The target is tellurite methyltransferase from Neptunomonas.

Target sequence: MSSVREKWNRRYAEKTGSLASVPAAITQGWQQLKPGSVLDLASGDGGSSLYLAQQGFAVTAVDIAEEGLKRLALSAKEHQLSIRTLQCDLDDVQGLKQLGRYDNIVINRFRPSPLLFACLPDLLTLEGKLMLNSFNLRQHQEKGFSERFCLLQGEYLEVTSNFRVEYYRSLEREGDFMDEYLFTREG

Starting minibinder: MRILVFDSLQDLVKYAAERYAYFEAEPGDEPNLNIFRAFLDGKVIYYDAYLIDGKYVAFEFEEN

The predicted pose of the binder on its target:
């Protein structure tokens, strides 16, 4: 079991740095997004951004770390993909508001602060989608991740004033314990 | 069929998390209904949770 996983991880590292970072929630769920633009918050190495741009979305990738964004921008240019990159602290909500509105926001493997989450409807067009996929508390309990990075299971189920929950899932994906949501912006 | 009563959706989630590795929720076809589905041993177990007087009254049943 562990030796097979180690061989798989080595093979991915040898072939490409970006392919291993595309969340299954994105590859399985992207067709439920609204056609048009996507804001990829905390984009990291850009796997979700590359994948979604290949599906025809106009992507803006935002992260505080410059290195992943530079690699993403080079890959986007090489493949003629519609990806814009921006280095930004996600707690700078005024900076985020200057980006305008998007048809979709995706957040993967990142726990938004309460201030950031409260800002998200302002960054979406009407009926825009928020797709949020992140580690839940079982990842802390089972895998030792810091609790501050983990969602309480079901944490956003009763957030209805500006978002309608389309679905929620609590599941294990490839050994990681995830909470996955799709929201539609209302109002 | 069992009937369970929870003070919040978070309590229903906690109940499910203690018993199931995989479960999901979506709004039902009524404003006060939330449909939970849990998967165990190849079976689907439903919790149709109605918000009634500030409590979630959940009807637990199995799909055949």
């Amino acid at each position: 079991m562990s030796s097979v996983r180690e061989k798989w991880n080595r093979r991915y590292a040898e072939k490409t740095g970006s392919l291993a970072s595309v969340p299954a929630a994105i590859t399985q769920g992207w067709q439920q997004l609204k056609p048009g633009s996507v804001l990829d918050l905390a984009s990291g190495d850009g796997g979700s951004s590359l994948y979604l741009a290949q599906q025809g979305f106009a992507v803006t990738a935002v992260d505080i770390a410059e290195e992943g964004l530079k690699r993403l921008a080079l890959s986007a240019k090489e493949h003629q993909l519609s990806i814009r990159t921006l280095q930004c602290d996600l707690d700078d909500v005024q900076g985020l508001k200057q980006l305008g509105r998007y048809d979709n926001i995706v957040i993967n493997r990142f726990r938004p602060s309460p201030l950031l989450f409260a800002c998200l409807p302002d960054l979406l067009t009407l009926e825009g989608k928020l797709m949020l996929n992140s580690f839940n508390l079982r990842q802390h309990q089972e895998k030792g991740f810091s609790e501050r990075f983990c969602l309480l299971q079901g944490e956003y189920l009763e957030v209805t004033s500006n978002f309608r929950v389309e679905y929620y899932r609590s599941l294990e994906r490839e050994g990681d314990f995830m909470d996955e949501y799709l929201f539609t912006r209302e109002g | 069929m069992r009937i369970l009563v929870f003070d919040s959706l978070q309590d229903l989630v906690k109940y499910a998390a203690e018993r199931y590795a995989y479960f999901e929720a979506e709004p039902g076809d009524e404003p006060n209904l939330n449909i939970f589905r849990a998967f165990l041993d190849g079976k689907v177990i439903y919790y149709d949770a109605y918000l009634i007087d500030g409590k979630y009254v959940a009807f637990e049943f199995e799909e055949n």

The structures and binding effects here are all model predictions, so experiments could show otherwise.

## Mutant 1: F23T

With F23T present, the binder's hold is predicted to loosen sharply. On the binder's second strand, Phe23 lies against target Tyr168 and Ser170 and pairs with the Ser170 backbone. The mutant has no reliable pose, but threonine probably cannot replace the ring's broad surface. The starting design remains the running best.

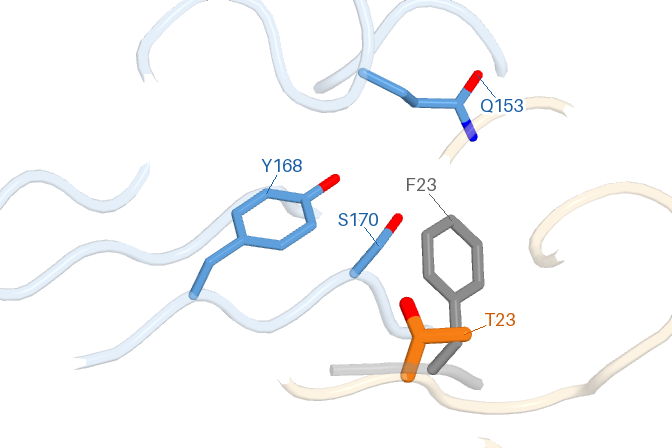
F23T, with the old side chain gray, the new one orange, and target Gln153, Tyr168 and Ser170 blue. In every panel, a dashed line is a polar contact in that particular model; some don't hold up in repeat predictions, and the text doesn't count them.

## Mutant 2: L9N and A17Q

Placed in the running best, L9N and A17Q shift predicted binding far downward. Both sit on the binder's first helix, where Leu9 contacts target Glu158, including a backbone hydrogen bond, and Ala17 grazes target Gln153. The mutant cannot be placed confidently, and neither swap can be blamed alone.

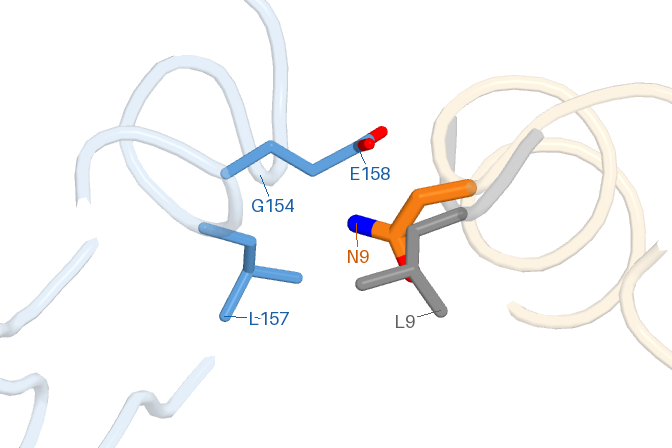
L9N overlaid on the earlier pose, near target Gly154, Leu157 and Glu158.

## Mutant 3: V13I and F23H

The V13I and F23H swaps severely compromise predicted affinity. One enlarges binder Val13, which rests on target Gln153 and Gly154; the other puts a smaller, more polar ring at binder position 23. Either could disturb the fit, but no dependable pose emerges to show how.

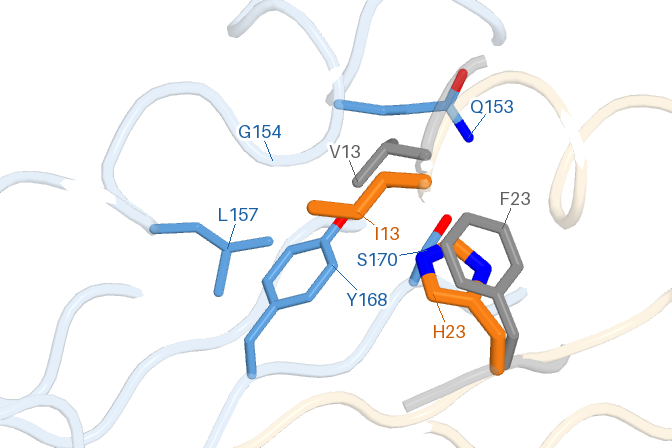
V13I and F23H overlaid on the earlier pose, near target Gln153, Gly154, Tyr168 and Ser170.

## Mutant 4: Y22E

Provided Y22E is present, the hold is expected to tighten. Binder Tyr22 lies against target Arg169 and Leu171, whereas glutamate keeps only Leu171, and binder Ala25 now packs against target Tyr168. The strand may seat better, though the contacts do not say why: Glu22 shows no salt bridge. Y22E is carried forward.

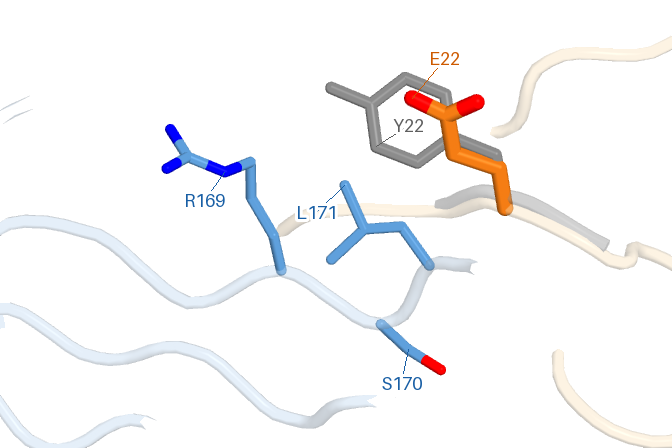
Y22E beside target Arg169, Ser170 and Leu171.

## Mutant 5: P27F

P27F, placed in the running best, shifts modelled binding unfavorably. Binder Pro27 meets target Val165 and Glu166; phenylalanine keeps Val165 but trades Glu166 for Leu157. Proline's compact, rigid ring may suit this part of the second strand better.

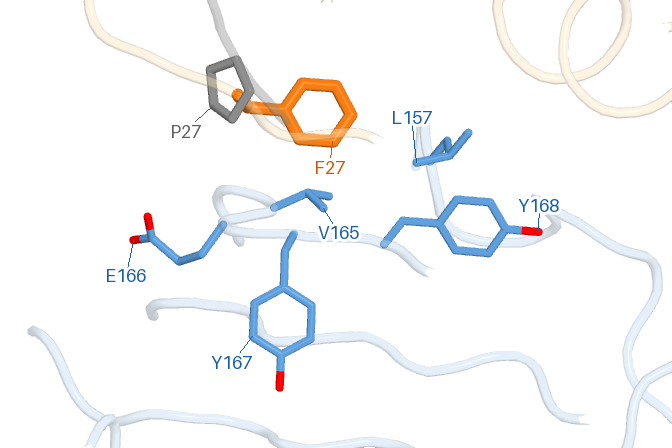
P27F near target Leu157, Val165 and Glu166, with the old binder overlaid on the new pose.

## Mutant 6: A17N

The A17N swap lowers predicted affinity. Where binder Ala17 only brushes target Gln153, asparagine packs and hydrogen-bonds, and binder Tyr56 gains a hydrogen bond to target Glu158. However, binder Gln10 loses its bond to the target Gly154 backbone. The new polar contacts may not repay that loss and the cost of shedding water.

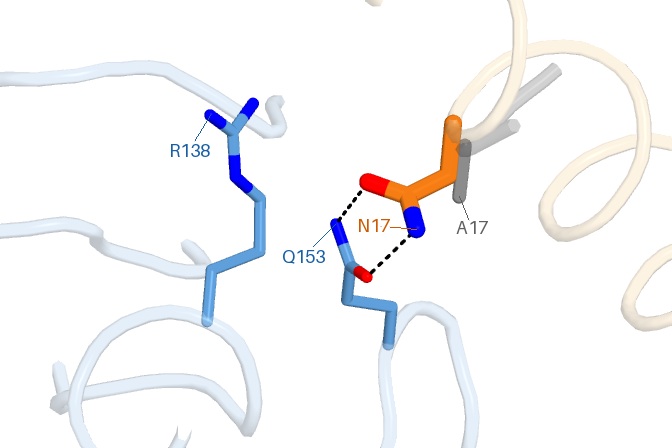
A17N beside target Arg138 and Gln153.

## Mutant 7: V13Q and A21E

With V13Q and A21E present, the computed hold loosens greatly. Binder Val13, against target Gln153 and Gly154, becomes longer and polar, while binder Ala21, in a loop skimming target Arg138, Ser170 and Leu171, becomes charged. There is no trustworthy pose, and the effects cannot be separated.

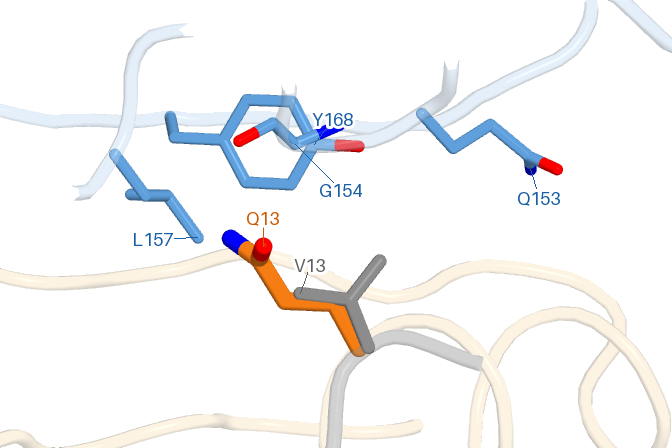
V13Q overlaid on the earlier pose, near target Gln153, Gly154, Leu157 and Tyr168.

## Mutant 8: V13I

Placed alone in the running best, V13I moves predicted binding downward. Binder Ile13 keeps valine's contacts with target Gln153 and Gly154 and also reaches Leu157. More contact need not mean a better fit: the extra carbon may crowd the helix against this target loop.

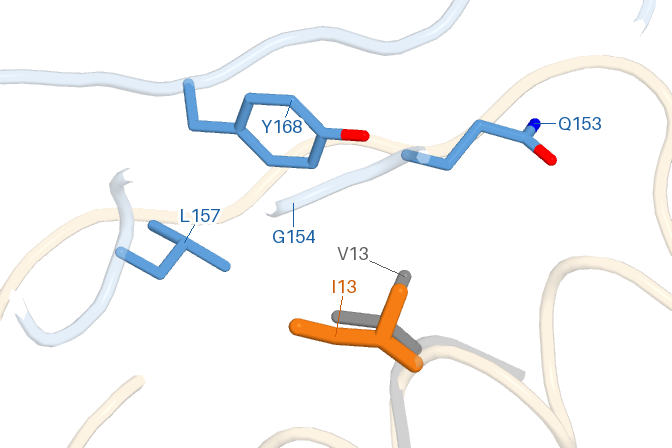
V13I beside target Gln153, Gly154, Leu157 and Tyr168.

## Mutant 9: Q10E and V13L

The Q10E and V13L swaps cut modelled affinity steeply, leaving no convincing pose. Binder Gln10 hydrogen-bonds to the target Gly154 backbone; glutamate lacks its amide donor and brings negative charge toward target Glu155 and Glu158. Leucine again enlarges binder position 13, so repulsion and crowding are both plausible.

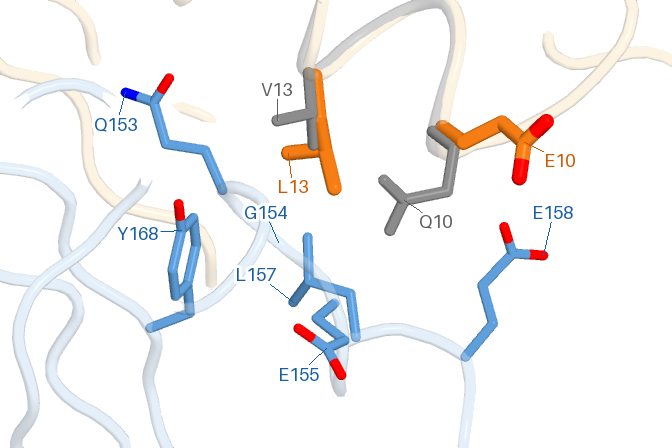
Q10E and V13L overlaid on the earlier pose, near target Gln153, Gly154, Glu155 and Glu158.

## Mutant 10: A21L and Y46K

Provided A21L and Y46K are present, the hold is predicted to tighten. Binder Leu21 settles against target Arg138, which alanine hardly reaches, and binder Ala17 gains a backbone hydrogen bond to that arginine. Binder position 46, on the fourth strand, makes no lasting target contact before or after. Leucine seems the likelier contributor, but neither swap is tested alone. Both are carried forward.

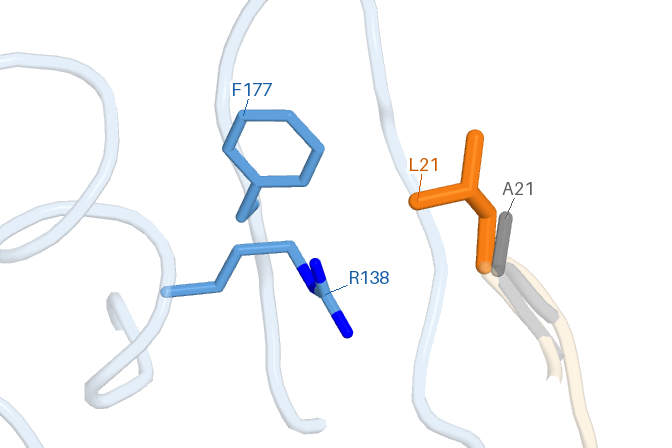
A21L beside target Arg138 and Phe177.

## Mutant 11: E22I

E22I, placed in the running best, shifts computed binding unfavorably. Binder Glu22 and Ile22 both lean on target Leu171. Isoleucine might look the natural partner for a leucine, and the contacts do not explain why it fares worse.

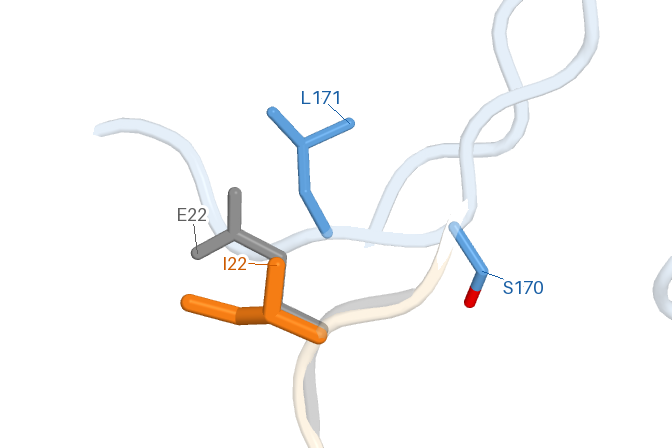
E22I beside target Ser170 and Leu171.

## Mutant 12: E24F and F36Y

The E24F and F36Y swaps badly compromise predicted affinity. Binder Phe24 still touches target Arg169 but cannot make glutamate's salt bridge. On the binder's third strand, Tyr36 largely gives up phenylalanine's contact with target Leu157. Binder Gln10 also loses a backbone hydrogen bond to target Glu158. Lost charge pairing and poorer hydrophobic packing could both contribute.

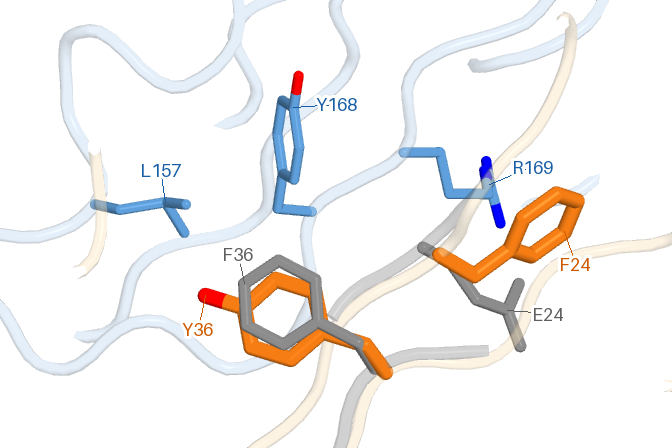
E24F and F36Y with target Leu157, Tyr168 and Arg169.

## Mutant 13: V13A

With V13A present, the modelled hold tightens. Unlike valine, binder Ala13 only skims the target, yet binder Leu9 now packs against target Leu157, and binder Gln10 against target Gly154 and Glu155, although Gln10 loses its hydrogen bonds to Gly154 and Glu158. A smaller residue probably lets the helix settle onto the loop, consistent with isoleucine's penalty. V13A is carried forward.

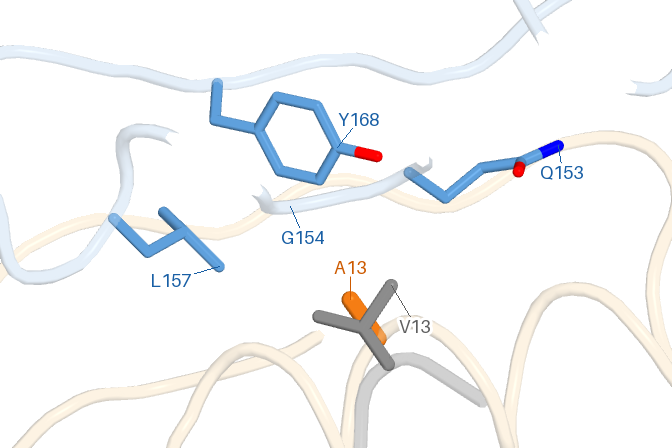
V13A beside target Gln153, Gly154, Leu157 and Tyr168.

## Mutant 14: L9V and F23Q

Placed in the running best, L9V and F23Q weaken predicted binding greatly. Binder Val9 retains target Leu157 and Glu158, and binder Gln23 retains target Tyr168 and Ser170, with backbone hydrogen bonds intact. The visible loss is on the binder's fifth strand, where Tyr56 no longer packs against or bonds to target Glu158. This pair alone cannot apportion the damage.

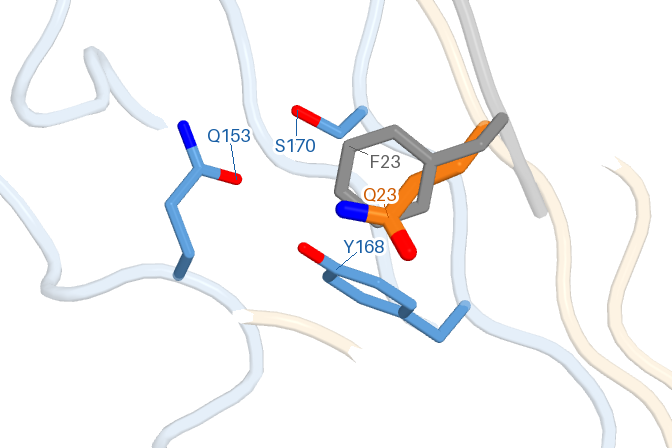
F23Q beside target Gln153, Tyr168 and Ser170.

## Mutant 15: P27D and Y56L

The P27D and Y56L swaps sharply reduce computed affinity, and the pose becomes uncertain. Aspartate puts a charge where binder Pro27 meets hydrophobic target Val165, and leucine lacks the hydroxyl that binder Tyr56 can offer target Glu158. Either might be responsible.

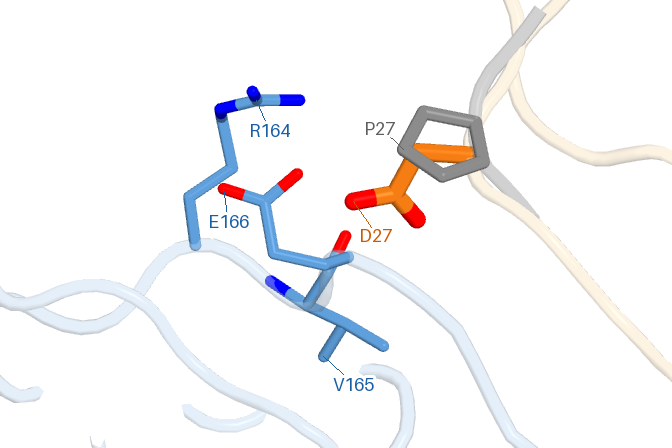
P27D overlaid on the earlier pose, near target Arg164, Val165 and Glu166.

## Mutant 16: L9V

With L9V alone, the hold is expected to loosen. Binder Val9 keeps leucine's partners, and binder Gln10 gains hydrogen bonds to target Gln153 and Glu158, but binder Phe36 and Tyr56 lose target Leu157 and Glu158, respectively. Leucine may therefore support the surrounding packing. The drop is milder than in mutant 14, suggesting that F23Q adds its own cost there.

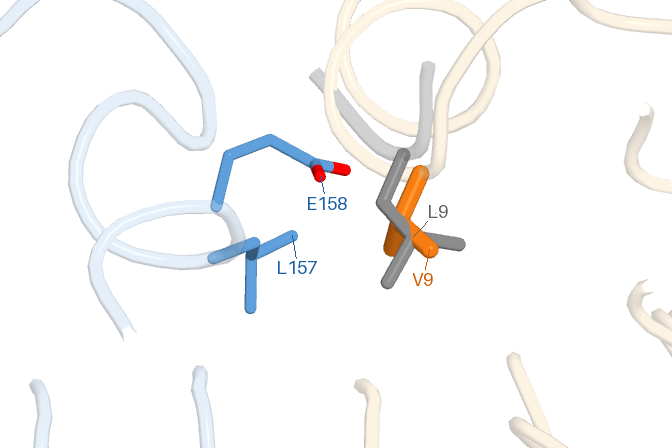
L9V beside target Leu157 and Glu158.

## Mutant 17: Q10M

Q10M, placed in the running best, leaves predicted binding about where it was. Binder Met10 keeps glutamine's contacts with target Gly154 and Glu155 and adds Leu152. With Ala13 in place, this position seems to supply packing that either long side chain can provide. Gln10 stays.

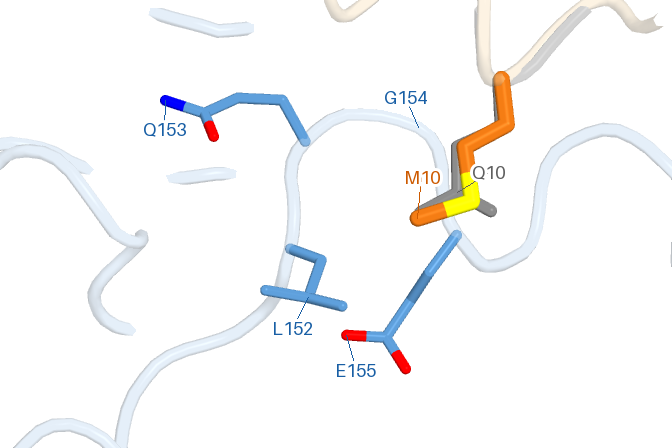
Q10M beside target Leu152, Gln153, Gly154 and Glu155.

## Mutant 18: E22W

The E22W swap leaves modelled affinity essentially unchanged. Binder Trp22 rests on target Leu171, as glutamate does. Since tyrosine and isoleucine each fare worse than glutamate, neither size nor charge alone explains this position. Glu22 stays.

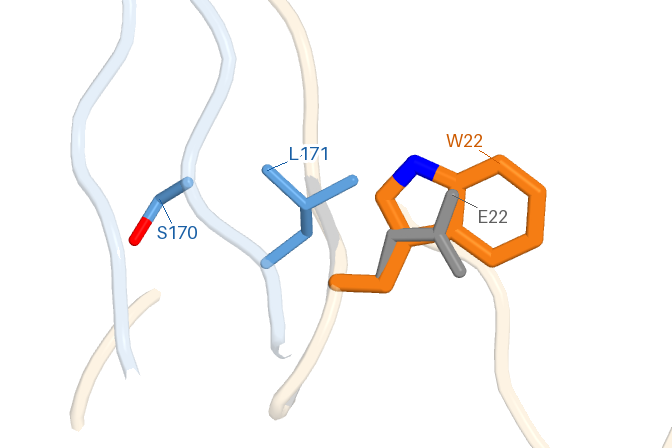
E22W beside target Ser170 and Leu171.

## What the target wants

The overall best is mutant 13, which carries V13A, A21L, Y22E and Y46K. It has a confidently modelled interface and is predicted to bind far better than the start.

Final sequence: MRILVFDSLQDLAKYAAERYLEFEAEPGDEPNLNIFRAFLDGKVIKYDAYLIDGKYVAFEFEEN

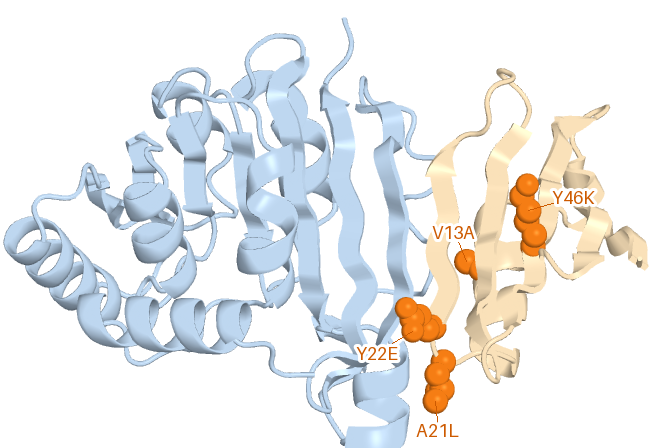
The final complex, with the target pale blue, the binder pale orange and side chains that differ from the start as orange spheres.

The predictions favor a binder strand whose positions 23 and 25 pair with the backbone of target Ser170 and Tyr168. Along it, they prefer phenylalanine at 23, proline at 27 against target Val165, and glutamate or tryptophan at 22 against target Leu171. Binder Glu24, beside target Arg169, looks worth keeping, though it is only changed in a pair and its salt bridge is absent from the final model.

Against the target loop from Gln153 to Glu158, they favor a binder with leucine at 9, glutamine or methionine at 10 and a small alanine at 13, supported by Phe36 and Tyr56. Near target Arg138, they favor alanine at 17 and probably leucine at 21.

They disfavor added bulk at binder position 13, valine at 9, asparagine at 17, isoleucine or tyrosine at 22, smaller polar residues at 23 and phenylalanine at 27. A swap's own contacts are a poor guide here, so check how the rest of the helix and strand sit after each change.